# Shaping a minibinder for the histidine site of an HPr protein

A histidine sits in a loop at this binding site, at the position that typically carries a phosphoryl group in the HPr family. Nearby helices present both hydrophobic and positively charged side chains. The target is an HPr domain-containing protein from Propionispora, and the binder is a 94-residue minibinder.

Target sequence, possibly one domain of the protein: MTRRSVEIISKNSLHPRRAAVFARAAGHFKCEIAVINGDYRVDGKSILGLISLEPQQGARIIIETDGEDEVRAVETLAKILEGQQI

Starting binder: SPRPLFRFTATADDGEEYDGELFVSDEEVDDEIRRVVTFRLRRRDGSKLLTFRFLADGTAVLDEDSERVESDDLEVADNLITVNGVRFTLDWED

Computed backbone of the complex, before any changes:
Amino acid sequence: MTRRSVEIISKNSLHPRRAAVFARAAGHFKCEIAVINGDYRVDGKSILGLISLEPQQGARIIIETDGEDEVRAVETLAKILEGQQI
Amino acid sequence: SPRPLFRFTATADDGEEYDGELFVSDEEVDDEIRRVVTFRLRRRDGSKLLTFRFLADGTAVLDEDSERVESDDLEVADNLITVNGVRFTLDWED
Repeated sequence: MTRRSVEIISKNSLHPRRAAVFARAAGHFKCEIAVINGDYRVDGKSILGLISLEPQQGARIIIETDGEDEVRAVETLAKILEGQQI
Repeated sequence: SPRPLFRFTATADDGEEYDGELFVSDEEVDDEIRRVVTFRLRRRDGSKLLTFRFLADGTAVLDEDSERVESDDLEVADNLITVNGVRFTLDWED
């Protein structure tokens, strides 16, 4: 299992268009993927889950990956989330 | 009344266009507080209102009282939702 923490710069970091890109990329990996905002844990392959997270500006979002491709997955997904914050 | 988290336009497969709103709420479902996503679609002439409600984890469709309902057709992907055989293409506002 691998974890990566990403700081949210904009409250719109998981806008549905951005959430869709994230979910699609996550779906290409075999590992289990979770995205965590405080007490909320959602399936990182689910656009419904992602858009429901409501991250506040300055929140730290955790990406957890667990499976054979977990390291490649967490690296890819962290870059997507970081790159979508503008 | 609560403000929507996101706004969008939706186009059904028959070409009908709707103004859409997405809401997120925490509600009691099965004696637990669960996160619920609500899509509300209004035809622009005011003649039709559609409401689709889901558990955020995608495991159930809910009615207006947050009770589970049987649905054999639920999919949310990219810019598309499908509910009970009807497909809507969504265009999210920024």

Every structure and outcome here is a computer prediction, with nothing measured in the laboratory. Each round changes the binder, starting from the best design so far, and is judged against that design.

## Round 1: R35Y

R35Y makes the design far less likely to bind, by the model, and is dropped. Arg35, on the binder's third strand, packs against target Tyr40 and Ser52, hydrogen-bonds to Tyr40 and the Ser52 backbone, and forms a salt bridge with Glu54. A rigid, neutral tyrosine probably cannot do all this, though the variant has no reliable docked structure to inspect.

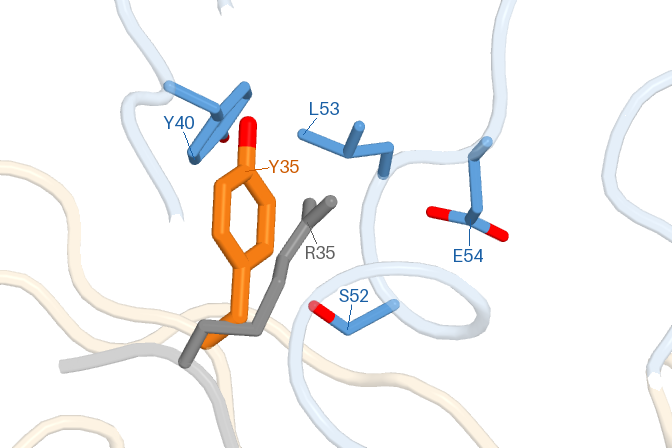
R35Y laid onto the earlier pose, with the old side chain gray, the new one orange, and target Tyr40, Ser52, Leu53 and Glu54 blue. These views use one predicted model apiece and draw its polar contacts as dashes; the discussion ignores those that don't recur across predictions.

## Round 2: W92D

W92D ranks lower and is not kept. Trp92, on the binder's seventh strand, rests against target Pro16 while its backbone hydrogen-bonds to Arg17. Aspartate instead forms a salt bridge with Arg17, and binder Glu93 loses its backbone bond to target His15. The new charge pair apparently cannot repay the loss of a broad ring against proline.

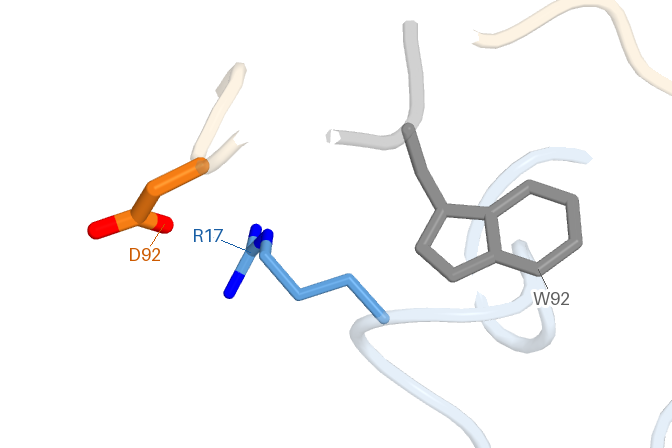
W92D beside target Arg17, with the old binder laid onto the new pose.

## Round 3: R35A and D91L

With R35A and D91L, the design is predicted to bind more weakly, so both are discarded. Alanine gives up the polar network of binder Arg35, and leucine removes a seventh-strand salt bridge to target Arg17. The binder docks differently, with its Ala35 against target Pro16. Either loss could be responsible.

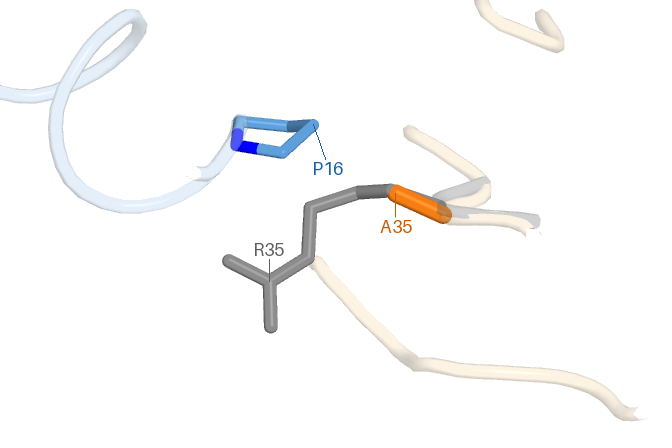
R35A beside target Pro16, with the old binder laid onto the new pose.

## Round 4: V24S and D78V

V24S with D78V leaves the ranking about level, and neither is retained. On the binder's second strand, Ser24 keeps valine's contact with target Glu54 but loses Ser52. Binder loop position 78 trades a salt bridge with target Arg24 for hydrophobic contact with Ala20. The effects may be small, or they may cancel.

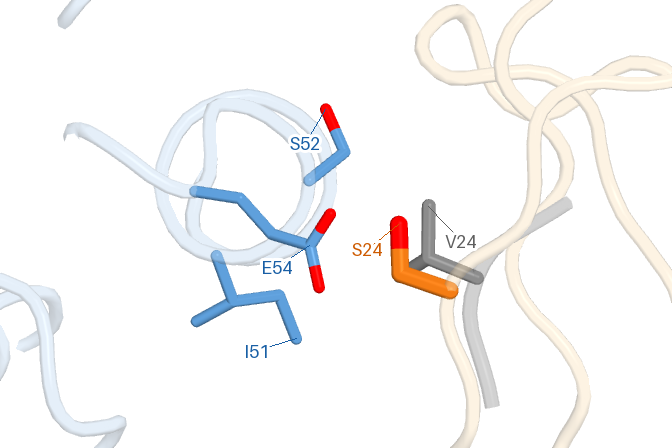
V24S with target Ile51, Ser52 and Glu54.

## Round 5: G58Q

G58Q is expected to make little difference and is left out. The binder's loop glycine only grazes target Leu48, whereas glutamine packs against it and hydrogen-bonds to Ser46. The cost of fixing a flexible side chain in place may offset these gains.

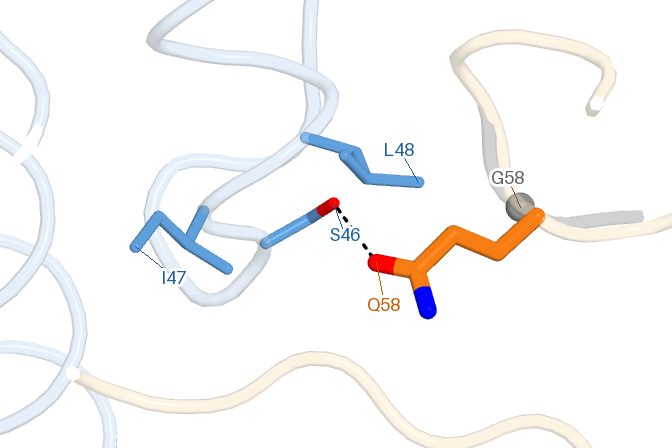
G58Q with target Ser46, Ile47 and Leu48.

## Round 6: F6W

The F6W variant is predicted to bind more tightly and becomes the best design so far. Phe6, on the binder's first strand, contacts target His15 and Pro16. Tryptophan keeps both, reaches Lys11 and Leu14, and hydrogen-bonds to the target backbone at Ile51. Binder Leu5 also gains a backbone bond to target Lys11, and binder Trp92 now meets Ile51. The larger ring plausibly fills this region more completely.

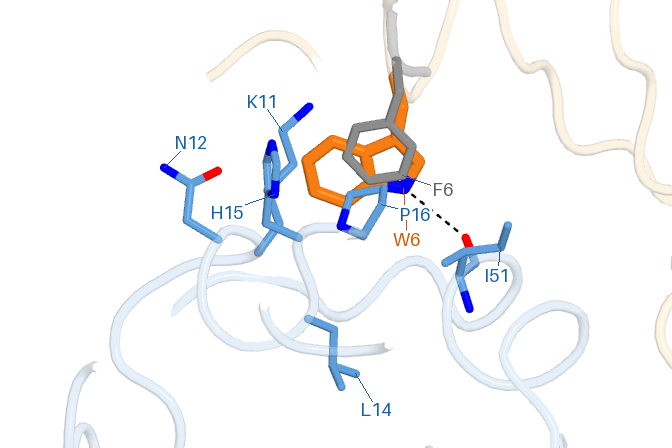
F6W with target Lys11, Asn12, Leu14, His15, Pro16 and Ile51.

## Round 7: R35Q and W92N

R35Q with W92N ranks far lower and is rejected. Glutamine lacks the charge and reach that arginine brings to target Tyr40, Ser52 and Glu54, while asparagine lacks the ring that covers Pro16 and Ile51. The model cannot place this variant with confidence, so its new contacts are unknown.

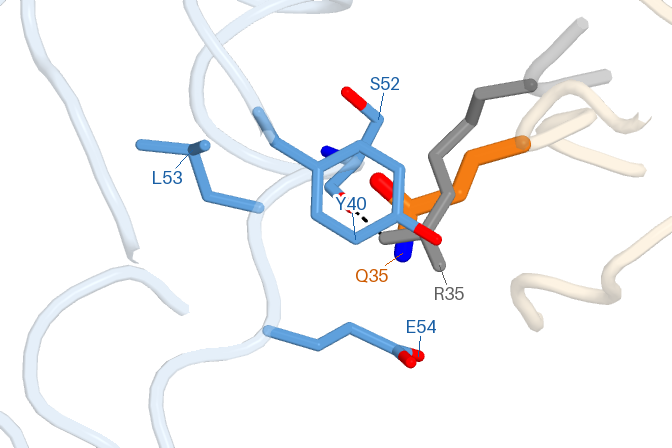
R35Q with target Tyr40, Ser52, Leu53 and Glu54.

## Round 8: F39W and D94Y

Together, F39W and D94Y are expected to hurt, and neither goes forward. Phe39, on the binder's third strand, lies against target Leu48, which the bulkier tryptophan hardly reaches. At the binder's tail, Tyr94 packs against target His15 and Arg17 but forfeits aspartate's salt bridge to Arg17. Binder Leu5 and Trp6 also lose target Lys11, so the cost may have several sources.

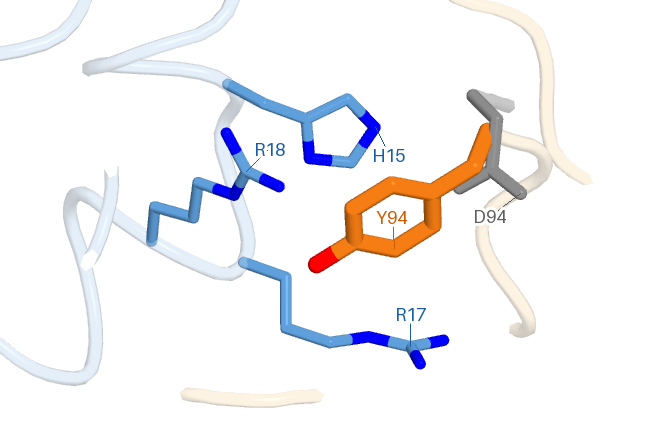
D94Y with target His15, Arg17 and Arg18.

## Round 9: V24R and W92F

Predicted binding is much weaker with V24R and W92F, so the pair is dropped. Binder Arg24 adds a salt bridge to target Glu54 and a hydrogen bond to the Ser52 backbone, where valine simply packed. Binder Phe92 keeps target Pro16 but loses Ile51, and binder Trp6 loses Lys11 and its bond to Ile51. The smaller ring may loosen the packing, or the new arginine may crowd binder Arg35.

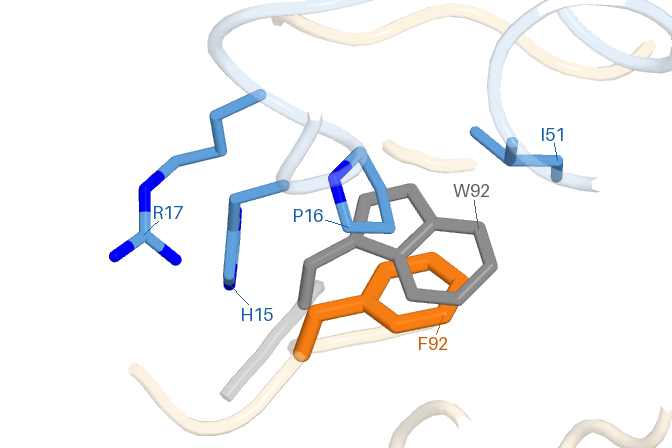
W92F with target His15, Pro16, Arg17 and Ile51.

## Round 10: L55R

L55R ranks about the same and is not adopted. Both side chains at this binder loop position only brush target Leu48. Among shifts elsewhere, binder Trp6 gains target Asn12 while losing Leu14 and its Ile51 hydrogen bond, which suggests that this bond is dispensable.

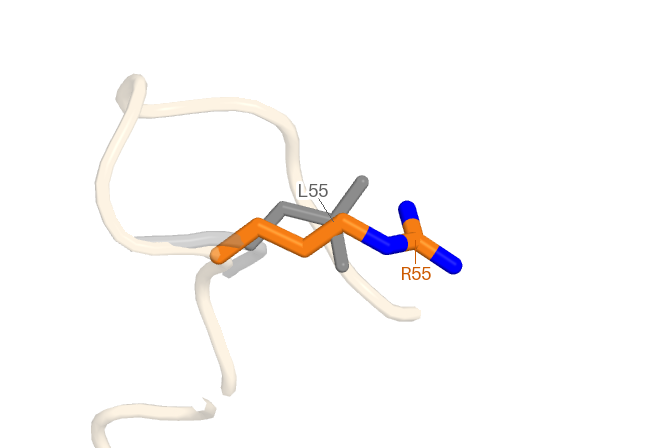
L55R, with no target residue near enough to draw.

## Round 11: W6Y and D94P

By the model, W6Y with D94P is less likely to bind, and both are set aside. Binder Tyr6 contacts only target His15 and Pro16, as the original phenylalanine did. Proline at the binder's tail cannot form the salt bridge to target Arg17. Reduced ring coverage and the lost charge may both contribute.

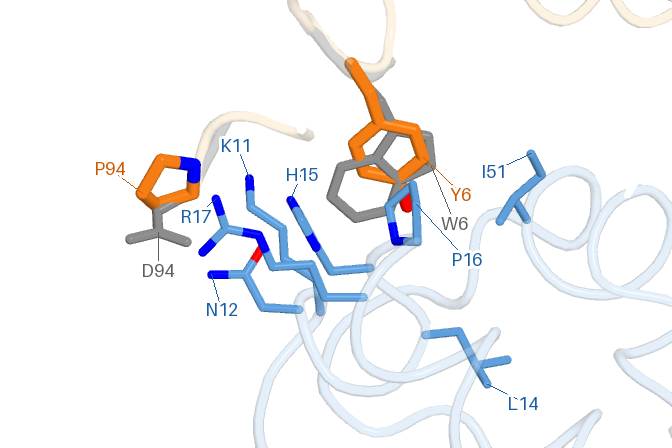
W6Y and D94P with target Lys11, Asn12, Leu14, His15, Pro16, Arg17 and Ile51.

## Round 12: R35Y

R35Y, now in the binder carrying Trp6, ranks lower and is again discarded. This time there is a structure to read: tyrosine touches target Ser52 but makes none of arginine's hydrogen bonds or its salt bridge. Binder Trp6 also loses target Lys11 and Leu14. This supports the inference that position 35 needs a long side chain rich in hydrogen-bond donors.

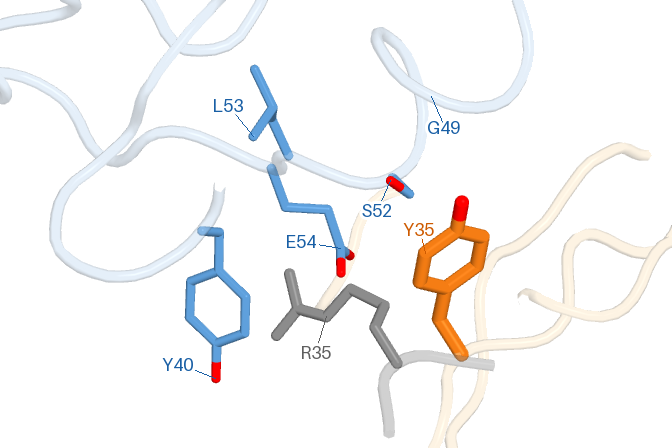
R35Y with target Tyr40, Gly49, Ser52, Leu53 and Glu54.

## Round 13: W6S and V76I

W6S plus V76I is predicted to weaken binding and is not kept. Of tryptophan's target partners, the small serine retains only Pro16. On the binder's fifth strand, Ile76 adds target Ile47 to valine's contact with Leu48. The missing ring is the likelier cause, although the two changes are not separated.

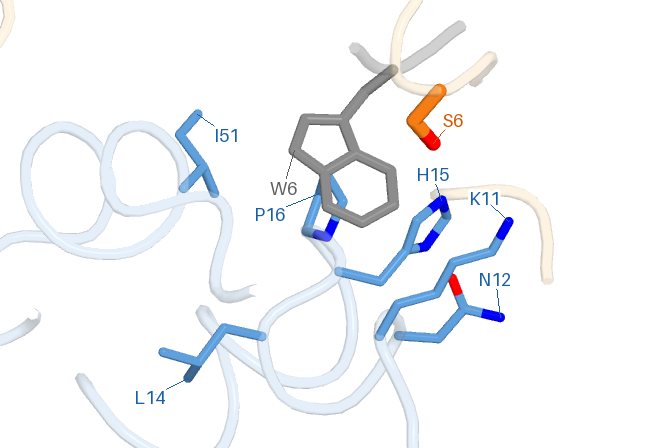
W6S with target Lys11, Asn12, Leu14, His15, Pro16 and Ile51.

## Round 14: D26M and R35L

The combination of D26M and R35L is expected to hurt and is dropped. Binder Asp26, on the second strand, and Arg35 both hydrogen-bond to target Tyr40. Their hydrophobic replacements still pack against it, but those bonds disappear, along with arginine's links to target Ser52 and Glu54. Packing alone seems insufficient on this polar patch.

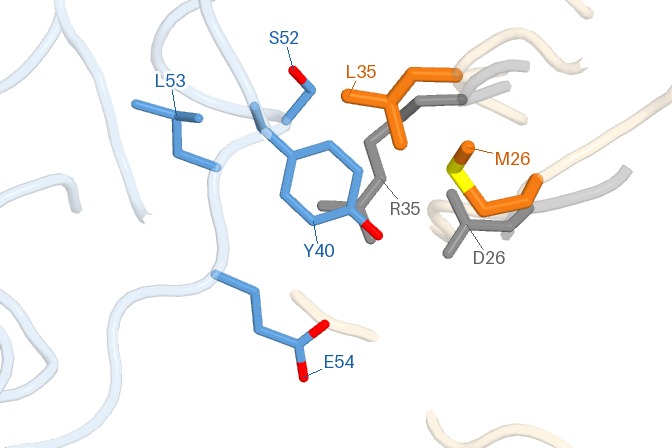
R35L and D26M with target Tyr40, Ser52, Leu53 and Glu54.

## Round 15: V37L and E93S

V37L with E93S ranks lower, so neither stays. On the binder's third strand, Leu37 keeps target Leu48 and adds Ser52. In the binder's tail, Ser93 preserves the backbone bond to target His15. These contacts do not explain the decline.

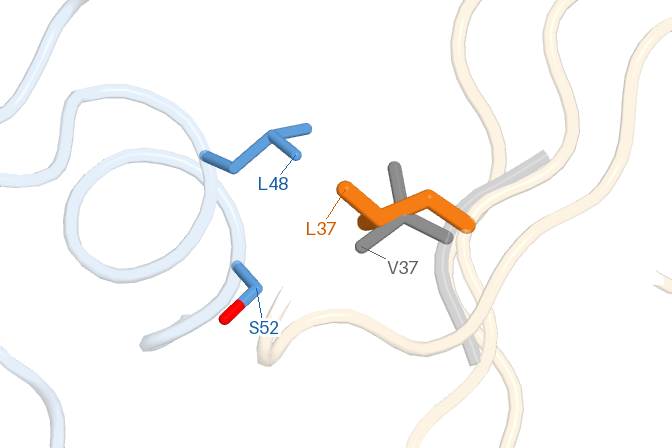
V37L with target Leu48 and Ser52.

## Round 16: R68A and A77V

R68A and A77V make binding more likely, by the model, and both join F6W in the best design so far. Binder loop position 68 has no stable target contact before or after, and fifth-strand position 77 only skims target Ile47.

Elsewhere, binder Val37, Val76 and Trp92 gain contact with target Ser52, Ile47 and His15, respectively, while binder Trp6 loses Leu14 and its Ile51 bond. Valine suits strands and may subtly adjust the sheet, but direct contacts do not explain the gain, and neither change can be credited alone.

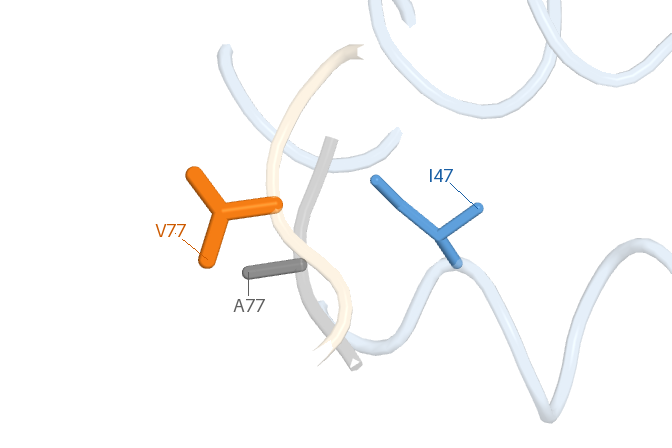
A77V with target Ile47.

## Round 17: L74F

Predicted binding is essentially unchanged by L74F, which is not retained. On the binder's fifth strand, phenylalanine settles against target Leu48, which leucine scarcely reached. As in round 5, extra contact with this residue brings no clear benefit.

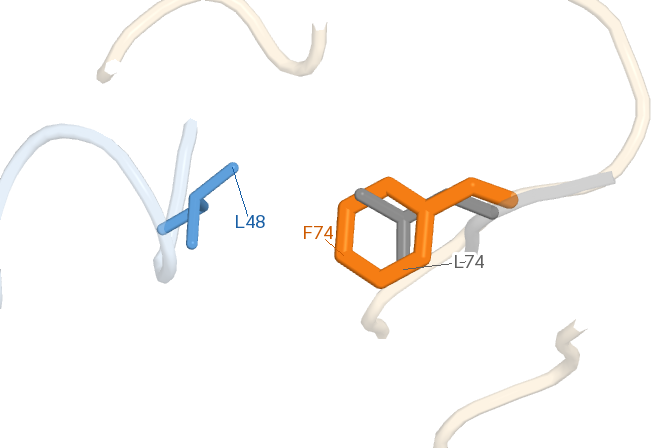
L74F with target Leu48.

## Round 18: R7T and E93D

R7T with E93D is about as likely to bind, by the model, and neither is carried forward. Position 7, on the binder's first strand, makes no lasting target contact with either side chain. Binder Asp93 keeps both the negative charge and the backbone bond to target His15, which may be why it is tolerated.

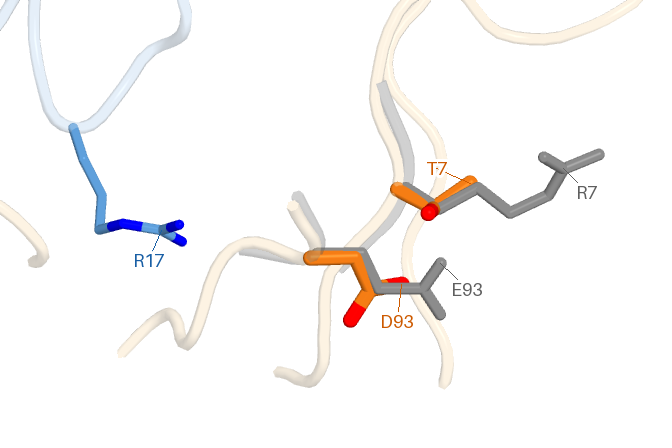
E93D and R7T with target Arg17.

## Round 19: A56R and V76I

A56R with V76I is predicted to bind more weakly and is rejected. Ala56, in a binder loop, lightly touches the target around Gly49, whereas arginine extends to target Tyr40 and Ser52, possibly competing with binder Arg35. Binder Ile76 contacts target Leu48 as well as Ile47. Both variants containing V76I rank lower, so it may share the blame.

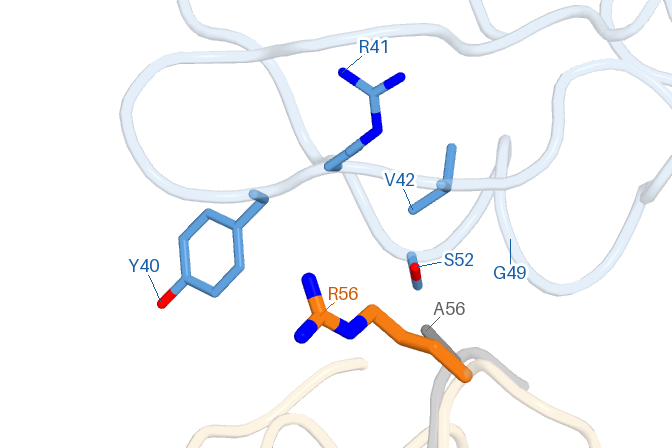
A56R with target Tyr40, Arg41, Val42, Gly49 and Ser52.

## The final design

The overall best comes from round 16 and carries F6W, R68A and A77V. It ranks far higher than the starting binder, and its interface is predicted with confidence.

Final binder: SPRPLWRFTATADDGEEYDGELFVSDEEVDDEIRRVVTFRLRRRDGSKLLTFRFLADGTAVLDEDSEAVESDDLEVVDNLITVNGVRFTLDWED

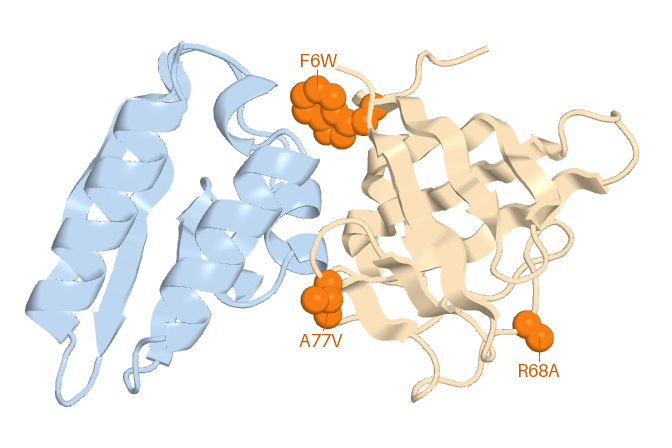
The final complex, with the target pale blue, the binder pale orange and the side chains that differ from the start as orange spheres.

## What this target wants from a binder

The predictions favor large aromatic side chains around target His15 and Pro16, supplied by tryptophans at binder positions 6 and 92. F6W is the only gain traced to a single change, and every variant that shrinks either tryptophan ranks lower.

Near target Tyr40 and Ser52, they favor arginine at binder position 35, with Asp26 alongside. In the final model, Arg35 hydrogen-bonds to the target backbone at Ser52 and Leu53, and Asp26 bonds to Tyr40. Every variant that replaces this arginine ranks lower.

Target Ile47 and Leu48 are covered by the hydrophobic binder residues Val37, Phe39 and Val76, and no variant enlarging them improves the ranking. An acidic binder tail near target Arg17 also appears favored, as does the pairing of binder Ala68 and Val77, though both lessons rest on combined changes.

The predictions argue against trading the tryptophans for small polar residues, making the Tyr40 partners hydrophobic or, more tentatively, placing further arginines near binder Arg35. A new salt bridge or hydrogen bond is not enough to expect tighter binding, especially if existing packing is lost along the way.